Nanobody substitutions against a bacterial trigger factor C-terminal domain-containing protein

The target is a bacterial trigger factor C-terminal domain-containing protein: MNDNNLTIPAEVQTFLEGMLQDAGMNLADDDMKTEMVKELYLRLDAYITSVVATALPQKHLDEFIKMNEEKRSREEVEQFLQDNMPHSKEVFAKAFSDFRSLYLGNVKKARDGAN

The starting binder is a nanobody, numbered sequentially like the target: QVQLVESGGGLVQAGGSLRLSCAASGRLPSNQAMGWFRQAPGKERESVAAINWELGLSHYADSVKGRFTISRDNSKNTVYLQMNSLKPEDTAVYYCAAMPSIFQKDDEGENYWGQGTQVTVSS

Modelled complex:
Amino acid sequence: MNDNNLTIPAEVQTFLEGMLQDAGMNLADDDMKTEMVKELYLRLDAYITSVVATALPQKHLDEFIKMNEEKRSREEVEQFLQDNMPHSKEVFAKAFSDFRSLYLGNVKKARDGAN
Amino acid sequence: QVQLVESGGGLVQAGGSLRLSCAASGRLPSNQAMGWFRQAPGKERESVAAINWELGLSHYADSVKGRFTISRDNSKNTVYLQMNSLKPEDTAVYYCAAMPSIFQKDDEGENYWGQGTQVTVSS
Repeated sequence: MNDNNLTIPAEVQTFLEGMLQDAGMNLADDDMKTEMVKELYLRLDAYITSVVATALPQKHLDEFIKMNEEKRSREEVEQFLQDNMPHSKEVFAKAFSDFRSLYLGNVKKARDGAN
Repeated sequence: QVQLVESGGGLVQAGGSLRLSCAASGRLPSNQAMGWFRQAPGKERESVAAINWELGLSHYADSVKGRFTISRDNSKNTVYLQMNSLKPEDTAVYYCAAMPSIFQKDDEGENYWGQGTQVTVSS
């Protein structure tokens, strides 16, 4: 994956920056913050893909896989999920919340383990 | 290129255990979602378990929660599925997959599927 081609939606950028701030990541350098946000975005993306693969009804799974293989736009995939995954907005909202909670918990464990 | 090779399938009695392995023979992007899927005869393919490689997060289908565990050994570039308390309903071909991300649509994100390994659970 080429990091220079990474495009992060503004809402997601704000979410990830808030996560870093809540984790106590005091980032004075904008380049460091940008790089950490890129890393978190890639992790979030993989996490969301995992959630969708288990939440989508079995009868729609093959079409979802096909859409990803055909590299359909994010908007097309989002519309497909809205149409075919029950409670899709709630599933995404919970996934973002759970990702944040797990990230913050892992940061806390790493700090406690270093002591 | 990248190949996924499953192993560990076989015939087992109900209540028994199997451990499936999925070895990658090439380099996968570190952020790629990995998972196990299955398809029983006459049924649609279903997701079984998925793992986020870097955070160690895992997800399971409701039908296997508490019985199956997905894990990864980074040193061996291998993903595992430990299957305990197996039931005849678990009989299927099990596939390992590495899937492109939802948010990243570049040329380097590809779906990689293994050829599958048969798991048969006798009553």

All structures and binding changes here are computational predictions, not measurements.

Problem: What would you expect from the substitution L55D in the binder's CDR2?

Solution: Expect roughly unchanged binding. L55 rests against target R43 and F99, whereas the aspartate only grazes F99. The leucine's packing seems dispensable here, and the starting design stays.

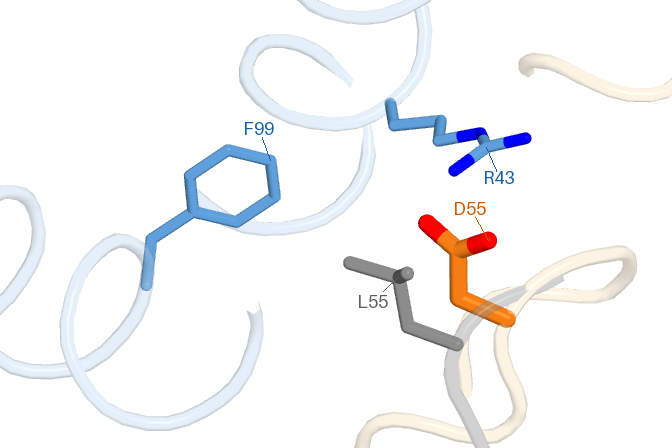
L55D near target R43 and F99, with the old side chain gray, the new one orange and target residues blue. The close-ups each come from a single predicted structure, whose polar contacts are dashed; only those that persist from model to model count as bonds in the text.

Problem: In brief, what is the expected effect of D107H in CDR3?

Solution: It is expected to have little effect. The backbone hydrogen bond from D107 to target K71 disappears, and histidine finds no lasting partner. Binder M99 gains contact with target A53, perhaps compensating. The substitution is not kept.

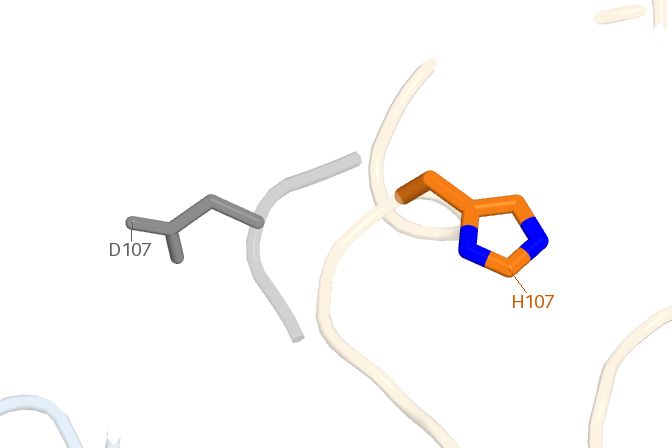
D107H, with the old binder overlaid on the new pose and no target residue close enough to draw.

Problem: How does a candidate with I51N and L55I, both in CDR2, compare with the best design so far?

Solution: Its predicted affinity matches closely. Position 51 loses only a glancing contact with target S50. The branched I55 leaves target R43, keeps F99 and adds Y47 and L102, apparently an even exchange. Neither substitution is kept.

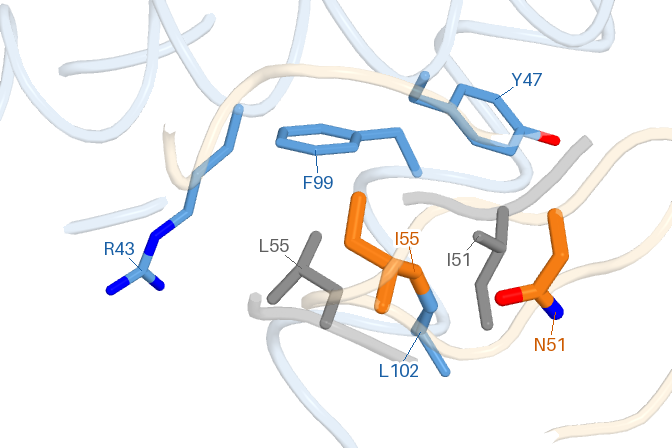
I51N and L55I, with target R43, Y47, F99 and L102.

Problem: Will the target be bound less tightly after S101G and K105Y in CDR3?

Solution: No, it is predicted to be bound far more tightly. S101 hydrogen-bonds to target D45, while glycine merely brushes D45, A46, T49 and N68. K105 skims target K71 and R72, and tyrosine makes no steady contact. Nearby, binder P100 gains a backbone hydrogen bond to target N68, and binder I102 trades target I48 and V52 for M67. Glycine may let the loop settle differently, though the two substitutions cannot be credited separately. Both carry forward.

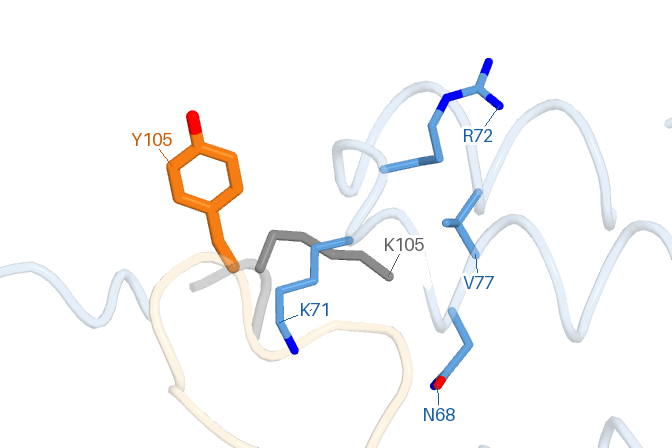
K105Y, with target N68, K71, R72 and V77.

Problem: What should we expect if Y105F and D106N are applied to CDR3?

Solution: Expect weaker binding. Neither old residue holds the target steadily. F105 now lies against target F64, M67, N68 and V77, and the new asparagine touches target S73 and forms a backbone hydrogen bond with R72. However, binder P100 loses its bond to N68, and binder I102 leaves M67 and N68. The new contacts may come at the expense of better ones, and the pair is dropped.

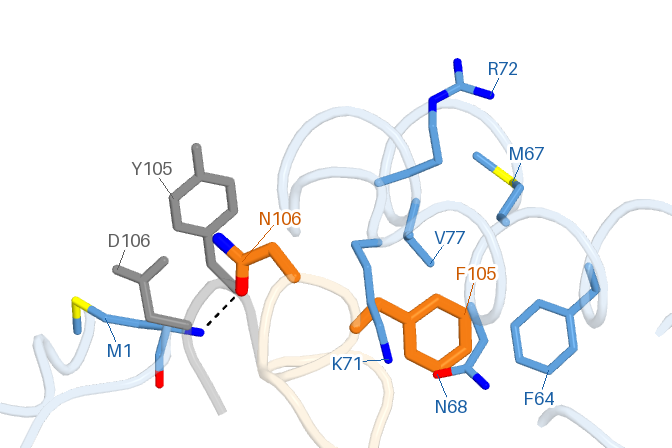
Y105F and D106N, with the old binder overlaid on the new pose, near target F64, M67, N68, R72 and V77.

Problem: What is the likely effect of L55M in CDR2 with G109S in CDR3?

Solution: Binding is expected to stay about the same. Methionine retains leucine's contacts with target F99 and L102 and adds R43. Serine preserves glycine's hydrogen bond to target K71, which uses the binder's backbone. Neither is adopted.

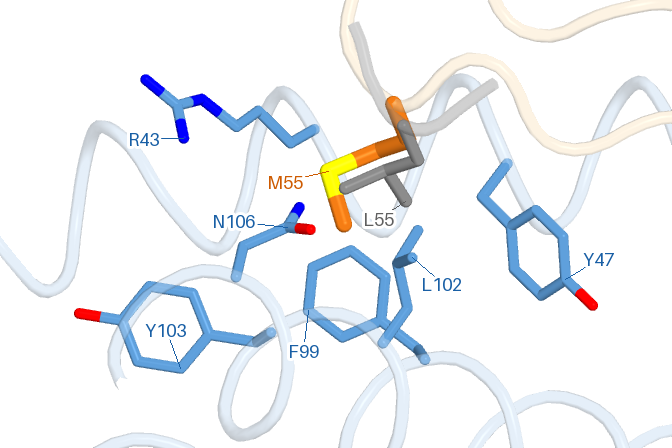
L55M, with target R43, F99, L102 and their neighbors.

Problem: How does the CDR3 candidate D106E compare with the best design so far?

Solution: It falls short in predicted affinity and is dropped. Neither acid touches the target steadily. Binder S47 loses target T54 and binder I102 loses target M67, but the contacts offer no clear explanation.

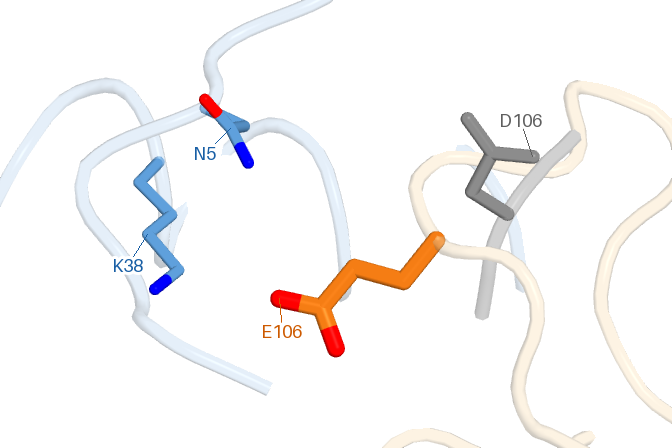
D106E, with target N5 and K38.

Problem: Does the binder hold less tightly after G101L and D107N in CDR3?

Solution: Yes, far less tightly, the prediction says. Leucine presses against target D45 and A46, which glycine only brushes, and binder P100 loses its bond to target N68. Position 107 grazes target K71 either way. Crowding at 101 is the likelier cause, although this pair does not isolate it. Both are discarded.

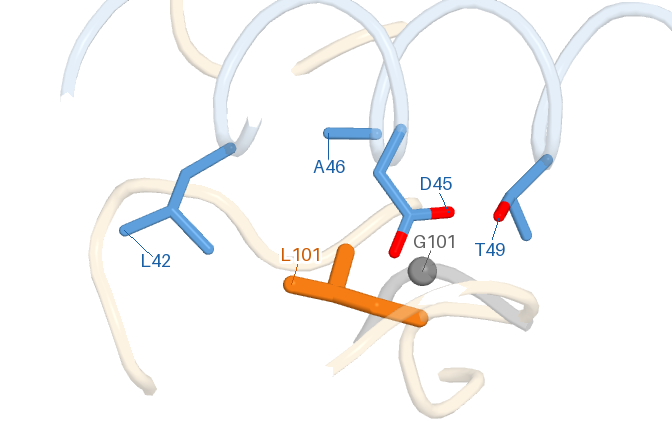
G101L, with target L42, D45, A46 and T49.

Problem: What would you expect from L55D in CDR2, now that the binder carries G101 and Y105?

Solution: Expect stronger binding. Leucine's packing against target F99 and L102 gives way to light contact with target R43 and N106. Binder N52 gains a hydrogen bond to the backbone of R43, while binder E54 loses its salt bridge to that arginine. An acid may suit this positively charged neighborhood, but its earlier neutral result suggests the benefit depends on the surrounding design. D55 carries forward.

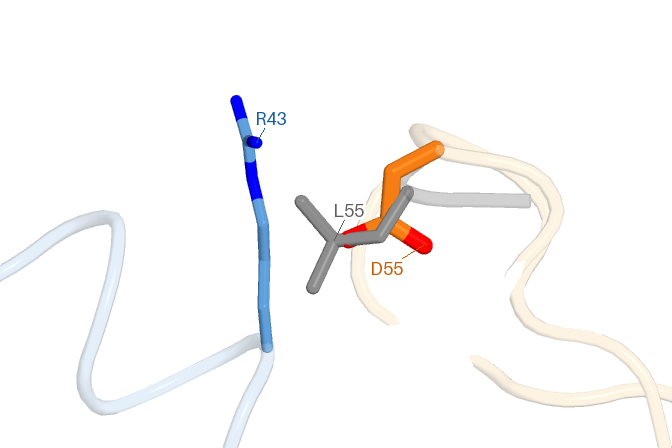
L55D near target R43, with the old binder overlaid on the new pose.

Problem: Briefly, what should D107E in CDR3 do to binding?

Solution: It is expected to make little difference. Both acids only skim target K71, so the extra length appears to offer nothing. D107 stays.

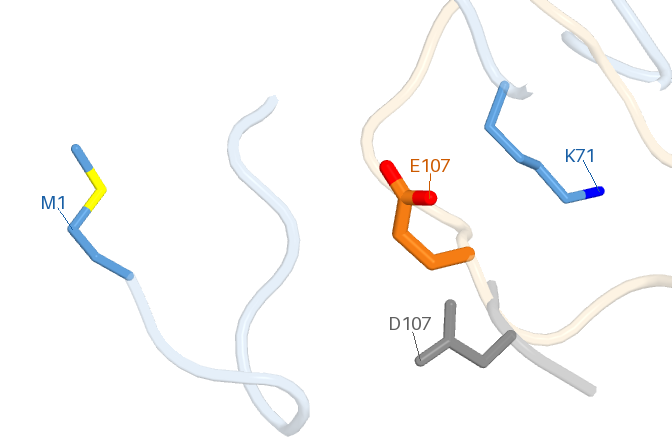
D107E, with target M1 and K71.

Problem: How does the CDR2 candidate L57F compare with the best design so far?

Solution: It comes out ahead in predicted affinity. Leucine contacts target Y47, F99 and L102, and phenylalanine keeps all three while reaching target Y103 and N106. A broad ring plausibly covers this aromatic-rich patch more fully. F57 is kept.

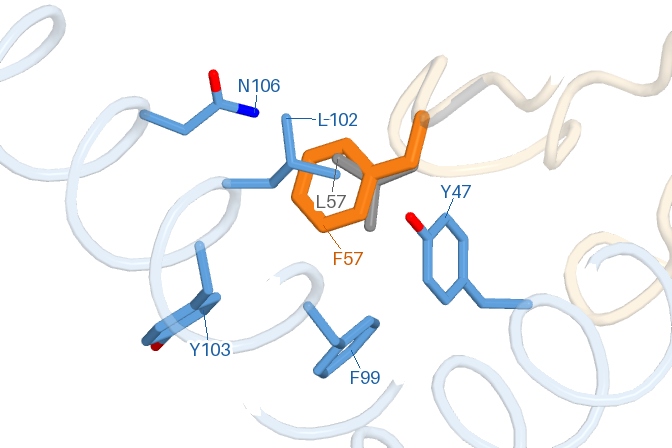
L57F, with target Y47, F99, L102, Y103 and N106.

Problem: Will the target be bound less tightly after E54A in CDR2?

Solution: No, the prediction is about equally tight. Both side chains touch target R43. With its salt bridge already gone, the glutamate's charge seems to contribute little. E54 stays.

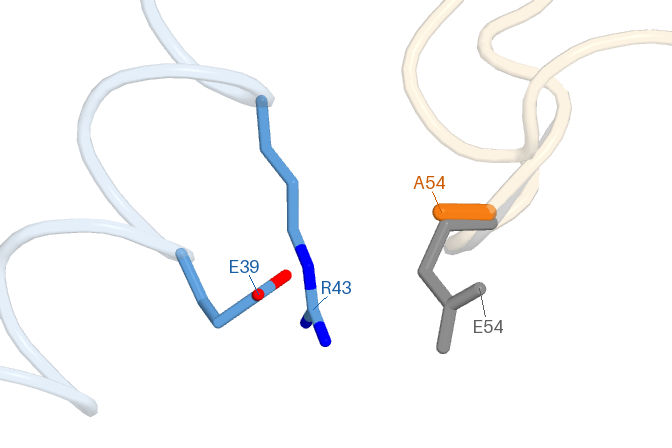
E54A, with target E39 and R43.

Problem: What would you expect from F57M in CDR2 together with G101I in CDR3?

Solution: Expect much weaker binding. Methionine keeps most of the ring's partners, losing only target N106. Isoleucine pushes against target D45 and A46, as leucine did, and binder N52 loses its hold on target R43 and Y47. Bulk at 101 is again suspect, though losing the ring may contribute. Neither is kept.

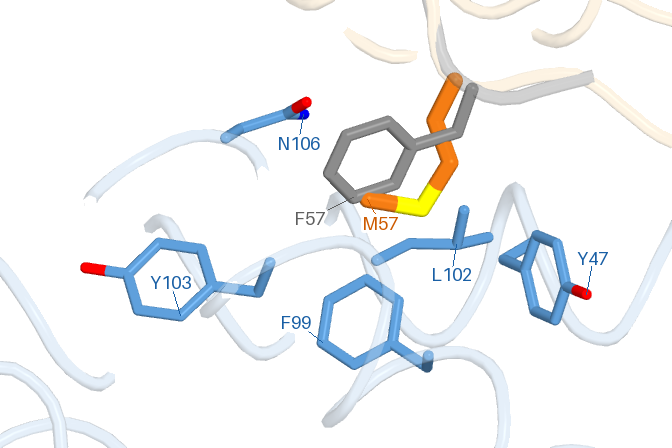
F57M, with target Y47, F99, L102, Y103 and N106.

Problem: In short, what is the expected effect of G101E alone in CDR3?

Solution: It is expected to diminish binding sharply. Glutamate also lies against target D45 and A46, and binder I102 loses target M67 and N68. Charge repulsion from D45 may contribute, but the similar results with uncharged leucine and isoleucine point to a lack of room. Glycine stays.

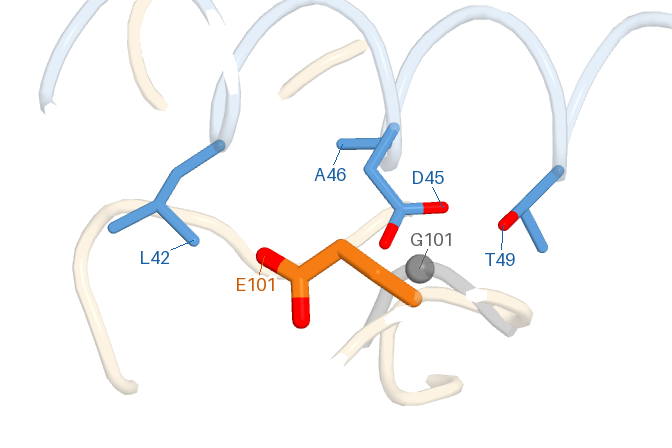
G101E, with target L42, D45, A46 and T49.

Problem: How does a candidate with D55I and F57L in CDR2 compare with the best design so far?

Solution: Its predicted affinity is lower. Position 55 leaves target R43 for F99 and L102, while L57 retains only target Y47 and L102. Binder N52 also loses its bond to R43. The pair removes two earlier gains, and hydrophobic packing at 55 apparently cannot replace them. It is dropped.

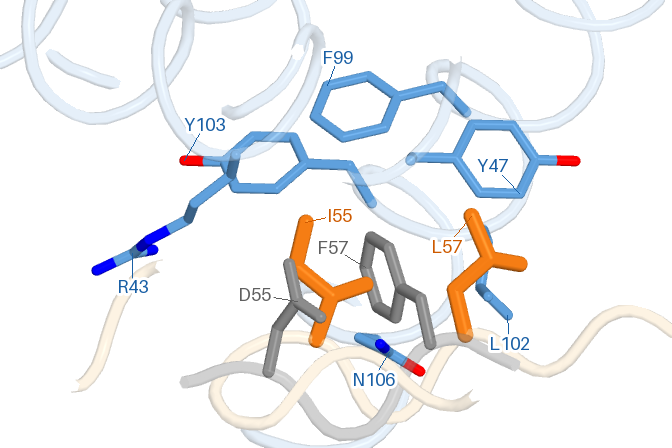
D55I and F57L, with target R43, Y47, F99, L102, Y103 and N106.

Problem: Is the target bound less tightly after N52T in CDR2 and Q104V in CDR3?

Solution: No, more tightly, according to the prediction. Threonine gives up asparagine's bond to target R43, keeps Y47 and adds A46. Valine preserves glutamine's backbone hydrogen bond to target D45 and nestles against target M1, L6, Y41, L42 and D45. Compact, branched side chains may fit these largely nonpolar surfaces better, though their separate shares are unknown. Both are kept.

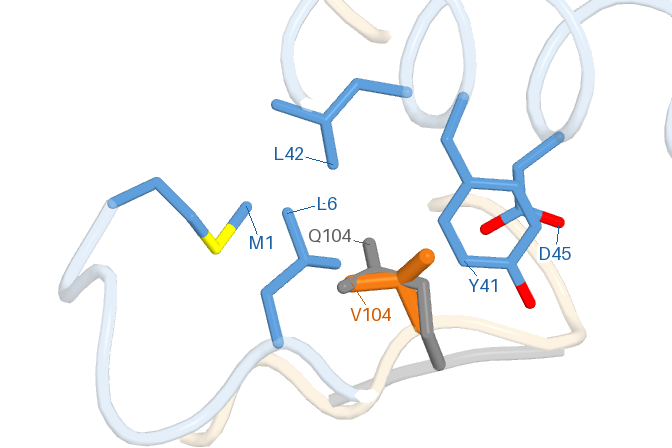
Q104V, with target M1, L6, Y41, L42 and D45.

This candidate is the overall best, predicted to bind far better than the start through a confidently modelled interface. It carries N52T, L55D, L57F, S101G, Q104V and K105Y: QVQLVESGGGLVQAGGSLRLSCAASGRLPSNQAMGWFRQAPGKERESVAAITWEDGFSHYADSVKGRFTISRDNSKNTVYLQMNSLKPEDTAVYYCAAMPGIFVYDDEGENYWGQGTQVTVSS

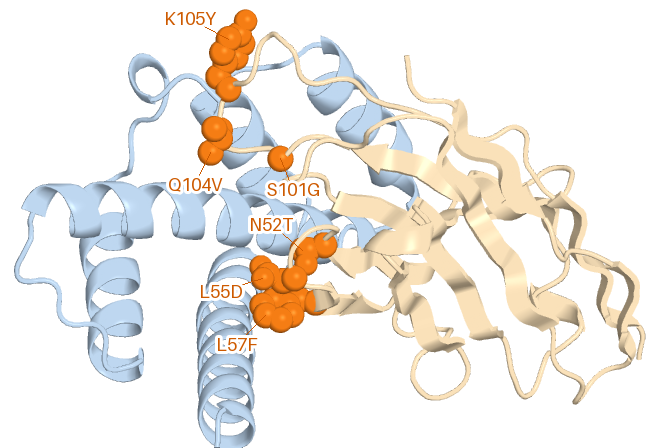
The final complex, with the target pale blue, the binder pale orange and the substituted side chains as orange spheres.

The predictions favor a CDR3 that lies close against the target's helices. Glycine at binder position 101 leaves room for this, while backbone hydrogen bonds from binder residues 102 to 104 grip target D45. Hydrophobic I102 and F103 cover target T49, F64, V77 and I48, and V104 meets the patch around target L6 and Y41. Y105 and T52 belong to favored pairs, but their individual value is unresolved.

In CDR2, the predictions favor an aromatic ring at 57 against target Y47, F99, L102 and Y103, and aspartate at 55, which ends up in a salt bridge with target R43. Binder framework residues F37, R45 and W113 meet target L61, D62 and I65, though none is varied here. Positions 54 and 107 appear tolerant. The predictions disfavor large side chains at 101, glutamate at 106, and the pairs Y105F with D106N and D55I with F57L.